# Side-chain changes in a minibinder against a Flavobacteriaceae GLPGLI family protein

Target sequence: MKYLFSLATILLTMNILSAQDSIKTYKIESRTFEIEKKYQVNEISIKSNSTYINTLYKVYEKSQIANYKNLTPSIKENGTFRKKGDFYFLKPYNQNFEMGCYKITAKKMVYYYDWHDKIKKGAIFRRIKQ

Starting binder sequence: MEELIIGGFPVKVEDGRALIEAETDNPEMVFEVVLNNDGKVTIRTAYKPKSKKATYDEAAKIYQKALEIIKKFWPGKEIQTLI

The 83-residue binder lay against the strands and loops of the GLPGLI family protein. Its own strands met target residues 94–99 and 111–118 and the surface around Ile75, while its first helix covered target Phe33. All structures were modeled, so every effect on binding reported here is a prediction rather than a measurement.

## The central strands

Judged against the starting design, tyrosine in place of Glu21 with alanine in place of Val34 conferred improved predicted binding. On strand 3, Glu21 had formed a salt bridge with target Lys118; the tyrosine instead lay against Trp115 and His116 and hydrogen-bonded to the His116 backbone. On strand 4, Ala34 kept target Met99 and exchanged Gln95 for Phe97. Aromatic packing may have outweighed the lost charge pair, though neither change was tested alone. This variant became the running best.

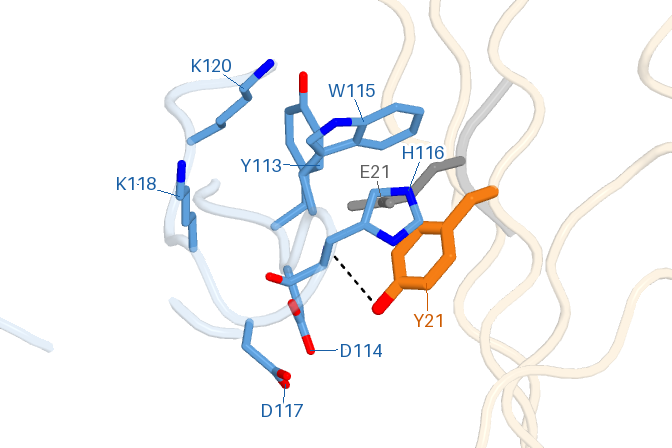
Tyrosine (orange) in place of Glu21 (gray), with target residues in blue, including Trp115, His116 and Lys118. Dashes in these pictures mark polar contacts in a single prediction; only those that persist from model to model count as bonds in the text.

Predicted binding with asparagine in place of Tyr21, arginine in place of Ala34 and serine in place of Asp38 worsened sharply. Asn21 retained target Trp115 but lost His116, a plausible cost of removing the ring. Arg34 added contact with target Gln95, and loop position 38 still only grazed Asn94.

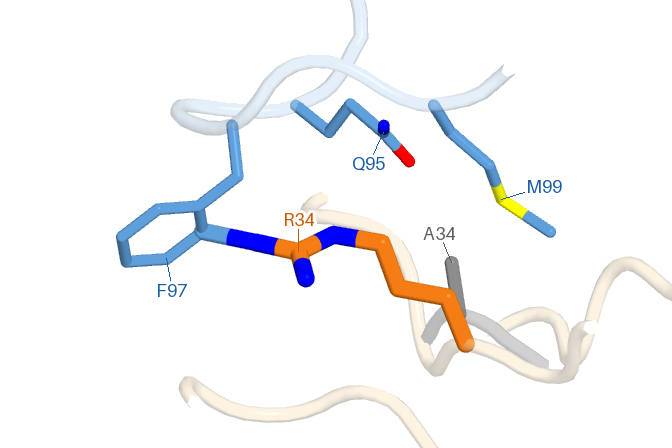
Arginine in place of Ala34, with target Gln95, Phe97 and Met99.

## Around target Phe33 and the binder's loops

In the variant with methionine in place of Tyr47 and glutamate in place of Gln64, the modeled hold on the target was essentially unchanged. Position 47, on strand 5, lost its packing against target Phe33, and helix position 64 drew back from Ile35. Both contacts therefore appeared dispensable, but the running best was retained.

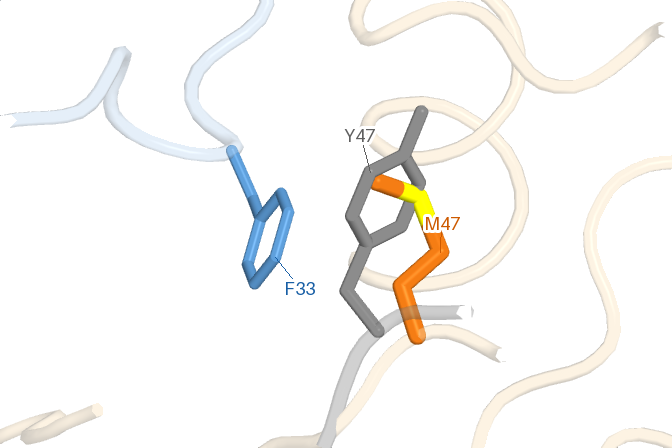
Methionine in place of Tyr47, with target Phe33.

The variant with alanine in place of Glu32, phenylalanine in place of Tyr56 and arginine in place of Tyr63 was expected to bind far less tightly than the running best. Glu32, on strand 4, had hydrogen-bonded to target Tyr111, and both helix tyrosines had rested on Phe33. The complex could not be modeled reliably, leaving the responsible change unknown.

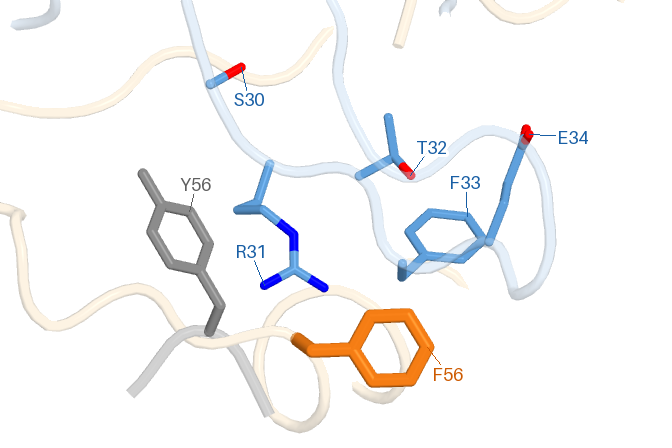
Phenylalanine in place of Tyr56, with target residues Ser30 to Glu34.

Judged against the running best, arginine in place of Ala22 conferred greatly diminished predicted binding. This loop alanine had only brushed target Trp115, and the arginine found no stable partner. Binder Pro10 and Tyr21 lost their packing and hydrogen bond, respectively, with target His116, suggesting that a long, charged side chain disturbed its neighbors.

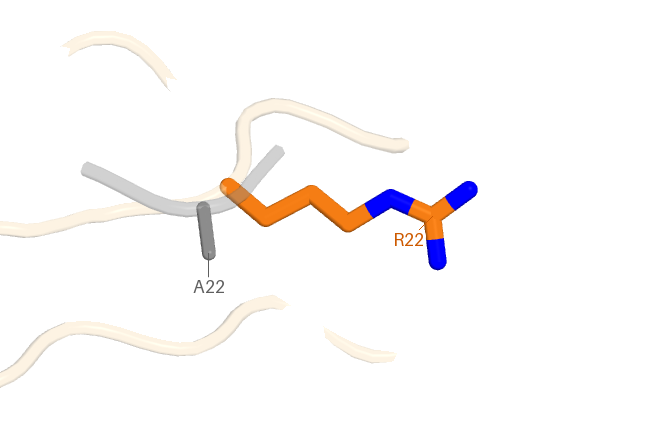
Arginine in place of Ala22, with no target residue near enough to be drawn.

Predicted binding with tyrosine in place of Asn37 held. This loop position kept its backbone pairing with target Asn94 and now also packed along Gln95 and Asn96. Contacts lost elsewhere, including that of binder Leu82 with target Asn54, may have offset the gain. The change was not adopted at this stage.

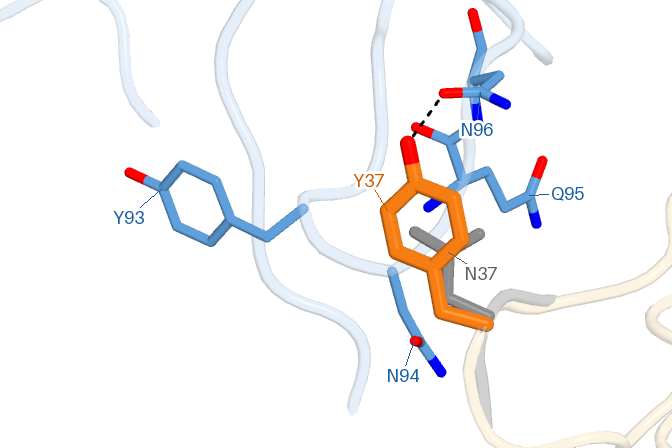
Tyrosine in place of Asn37, with target residues Tyr93 to Asn96.

## The C-terminal strand and the sheet face

In the variant with phenylalanine in place of Leu82, the modeled hold on the target was stronger. The leucine, on strand 6, had touched target Asn54 and Ile75; the ring also reached Leu56 and Glu77. Its broad face probably covered this partly hydrophobic surface more fully. The variant became the running best.

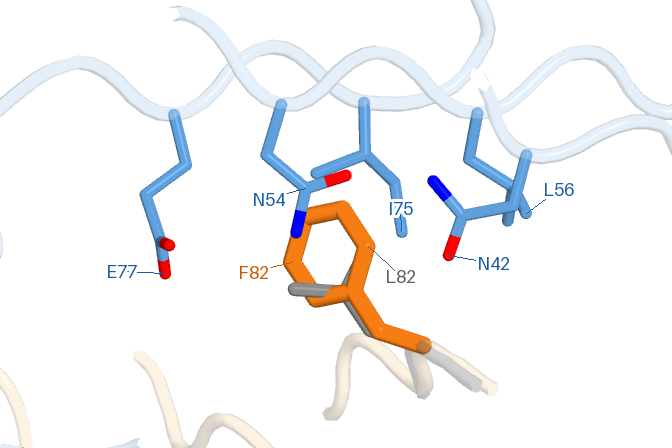
Phenylalanine in place of Leu82, with target Asn54, Leu56, Ile75 and Glu77.

The variant with tyrosine in place of Glu32, phenylalanine in place of Ala46 and leucine in place of Tyr56 was expected to bind much less tightly. Tyr32 traded the hydrogen bond to target Tyr111 for contacts with Met99, Tyr113 and Asp114, and Phe46, on strand 5, spread beyond Tyr113. Leu56 lost the tyrosine's hydrogen bonds to the backbone of target Thr32 and Glu34. That loss, or crowding by the new rings, could have outweighed the added packing.

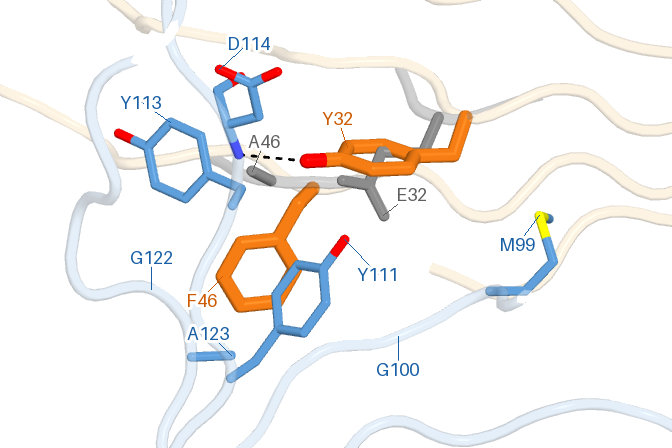
Tyrosine in place of Glu32 and phenylalanine in place of Ala46, with target Met99, Tyr111, Tyr113 and Asp114.

Judged against the running best, lysine in place of Ala22, valine in place of Met29 and lysine in place of Ala60 conferred greatly diminished predicted binding. Val29, on strand 4, lost the methionine's contact with target Phe33, although Lys60 reached that ring from the helix. Like arginine before it, Lys22 found no partner, and binder Pro10 again left target His116, which cast suspicion on position 22.

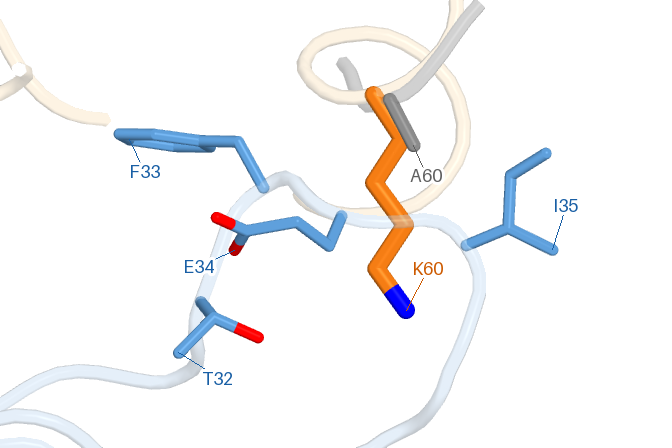
Lysine in place of Ala60, with target residues Thr32 to Ile35.

Predicted binding with lysine in place of Glu32, tyrosine in place of Asn37 and proline in place of Ile83 improved. Lys32 gave up target Tyr111 to pack on Met99 and hydrogen-bond to the Glu98 backbone, an interaction suited to its amino group. Tyr37 again lined target residues 94–96. The terminal proline exchanged target Ile28 for Leu56 and lost a backbone hydrogen bond to Asn42. Since Tyr37 alone had been neutral, the other changes probably contributed. All three entered the running best.

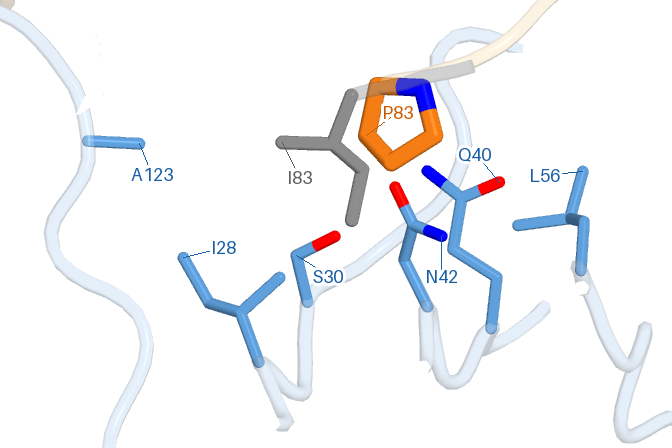
Proline in place of Ile83, with target Ile28, Gln40, Asn42 and Leu56.

## Around target Phe97, Asp114 and Phe33

In the variant with glutamate in place of Arg17, arginine in place of Ala34 and lysine in place of Arg44, the modeled hold was weaker. Glu17, on strand 3, largely withdrew from target Phe97, whereas Arg34 extended beyond Met99 to Gln95, Phe97 and Glu98. On strand 5, Lys44 kept target Tyr111 but lost Met99 and the salt bridge to Glu77. The cost could not be assigned to one change.

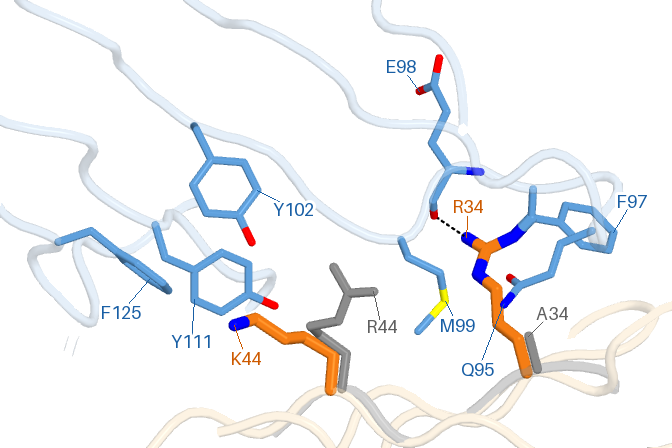
Lysine in place of Arg44 and arginine in place of Ala34, with target Gln95, Phe97, Met99 and Tyr111.

The variant with lysine in place of Leu19, asparagine in place of Gln64 and valine in place of Thr81 was expected to bind far less tightly. On strand 3, Lys19 replaced packing against target Asp114 with a salt bridge, but binder Tyr21 and Glu23 lost hydrogen bonds to target His116. Positions 64 and 81 had little contact either way. The new charge pair seemingly did not repay the disturbance nearby.

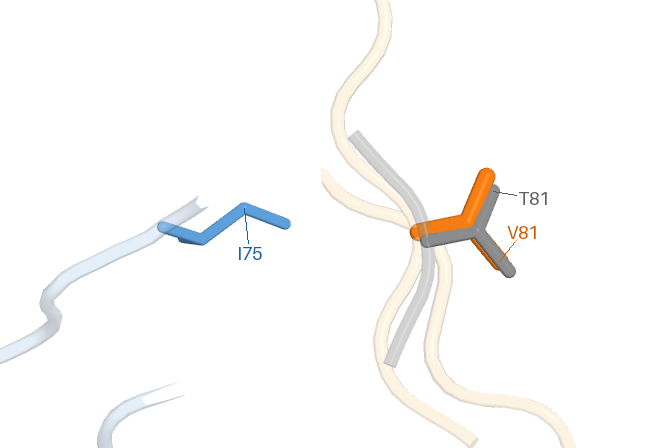
Valine in place of Thr81, with target Ile75.

Judged against the running best, methionine in place of Ala59 conferred diminished predicted binding. Both side chains touched target Phe33, but binder Asp57 lost its salt bridge to target Arg31, and binder Lys48 its hydrogen bond to the target Lys121 backbone. The extra bulk may have displaced the helix.

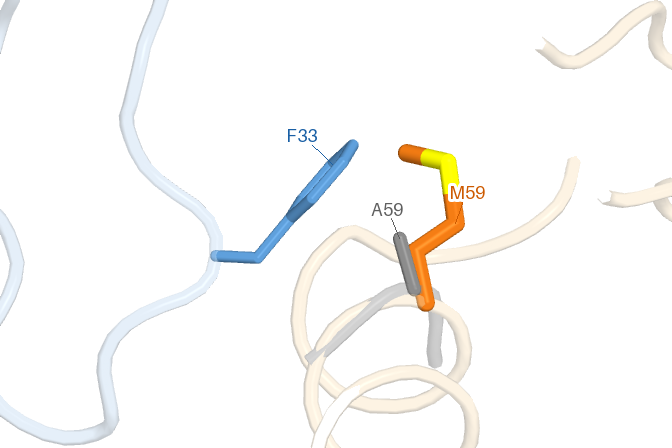
Methionine in place of Ala59, with target Phe33.

Predicted binding with tyrosine in place of Arg17 and alanine in place of Leu19 worsened. Tyr17 kept target Phe97 and added Met99, but Ala19 no longer reached Asp114. As with Lys19, binder Tyr21 lost its bond to the target His116 backbone, suggesting that leucine helped to position the ring.

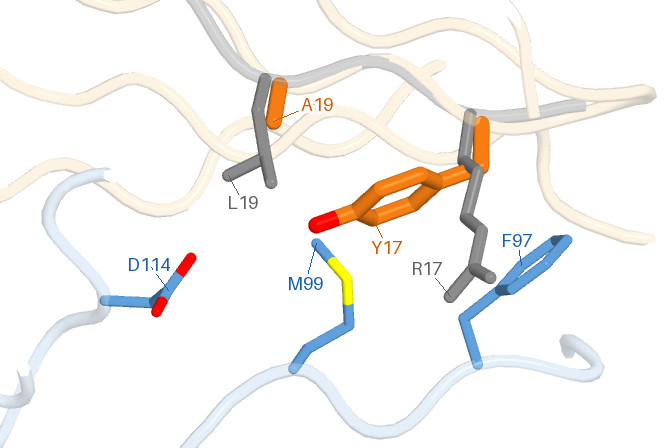
Tyrosine in place of Arg17 and alanine in place of Leu19, with target Phe97, Met99 and Asp114.

## The target's loops and strand surface

In the variant with leucine in place of Gly16, glutamate in place of Tyr21 and asparagine in place of Tyr37, the modeled hold was much weaker. Loop residue Leu16 made no lasting contact, and Asn37 preserved the backbone pairing with target Asn94. Glu21 kept target Trp115 but lost Asp114 and His116. Because the exchange at position 37 had earlier been neutral, position 21 or 16 was the likelier cause.

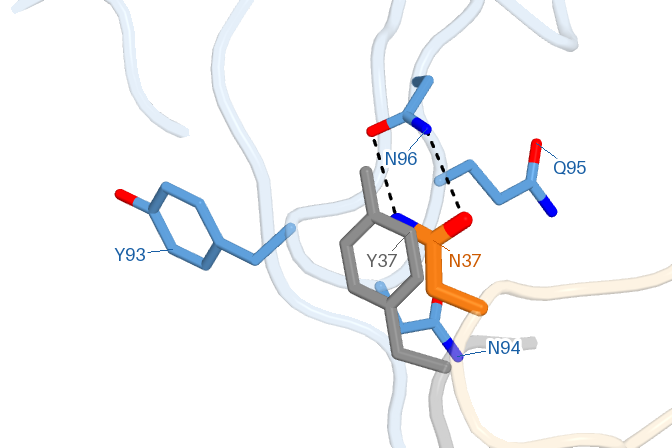
Asparagine in place of Tyr37, with target residues Tyr93 to Asn96.

The variant with tyrosine in place of Lys12, valine in place of Ala46 and asparagine in place of Phe82 was expected to bind far less tightly. Position 12, on strand 2, lost its salt bridge to target Asp117, while Val46 added Tyr111. Asn82 hydrogen-bonded to target Glu77 but abandoned Asn54, Leu56 and Ile75, probably a poor exchange given the earlier gain from phenylalanine.

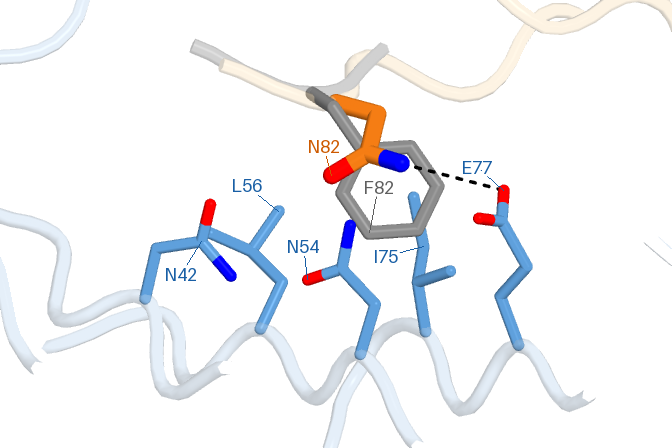
Asparagine in place of Phe82, with target Asn54, Leu56, Ile75 and Glu77.

Judged against the running best, tryptophan in place of Gly16 with asparagine in place of Tyr21 conferred greatly diminished predicted binding. Trp16 packed on target Phe97, which glycine had only skimmed, but Asn21 lost Asp114 and His116. Every removal of Tyr21 had fared badly, although always alongside other changes.

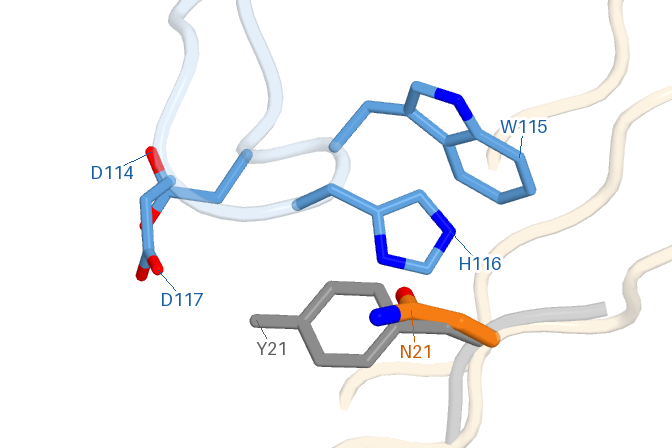
Asparagine in place of Tyr21, with target residues Asp114 to Asp117.

Predicted binding with leucine in place of Arg17 and valine in place of Ala46 held, and the running best was retained. Leu17 preserved packing on target Phe97, suggesting that charge was unnecessary there. Val46 touched target Tyr111 as well as Tyr113, while binder Arg44 lost its salt bridge to target Glu77.

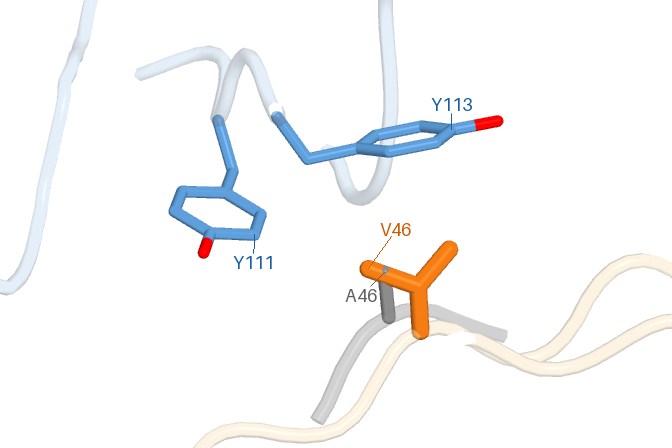
Valine in place of Ala46, with target Tyr111 and Tyr113.

In the variant with glycine in place of Ala22, lysine in place of Arg44 and serine in place of Ala60, the modeled hold was stronger. Ser60 replaced packing on target Phe33 with a hydrogen bond to its backbone. Gly22 remained marginal to target Trp115, and Lys44 again kept only Tyr111, so the Glu77 salt bridge appeared dispensable. Binder Glu28 gained packing on target Lys120. The serine hydroxyl or a more flexible loop may have helped, but neither was isolated. All three changes were kept.

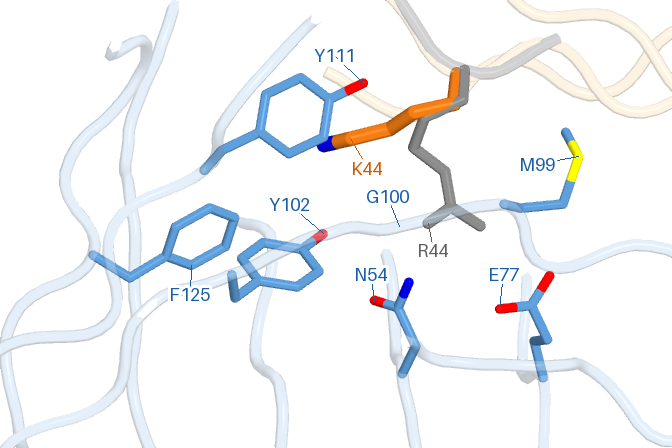
Lysine in place of Arg44, with target Glu77, Met99, Tyr102 and Tyr111.

## The complete interface

That variant was the best overall, with a confidently modeled interface and far better predicted binding than the starting design.

Final binder sequence: MEELIIGGFPVKVEDGRALIYGETDNPEMVFKVALNYDGKVTIKTAYKPKSKKATYDEASKIYQKALEIIKKFWPGKEIQTFP

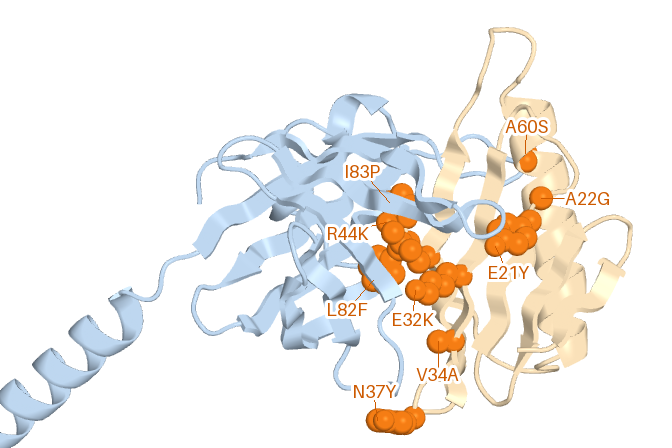
The final complex, with the target pale blue, the binder pale orange and side chains differing from the start as orange spheres.

The predictions favored aromatic side chains at two binder positions: tyrosine at 21, against target Asp114 to His116, and phenylalanine at 82, over target Leu56 and Ile75. Leu19 and the salt bridge from Lys12 to target Asp117 accompanied the former. Around target Phe33, the favored design kept tyrosines at binder positions 56 and 63 and small residues at 59 and 60. It met target Met99 with Lys32 and Ala34, and paired with the Asn94 backbone through either asparagine or tyrosine at 37.

Single changes argued against arginine at binder position 22 and methionine at 59. Combined changes argued, less directly, against smaller polar residues at 21 or 82, arginine at 34 and replacement of Leu19 or Tyr56. Added contacts often brought no predicted benefit when neighboring ones were lost.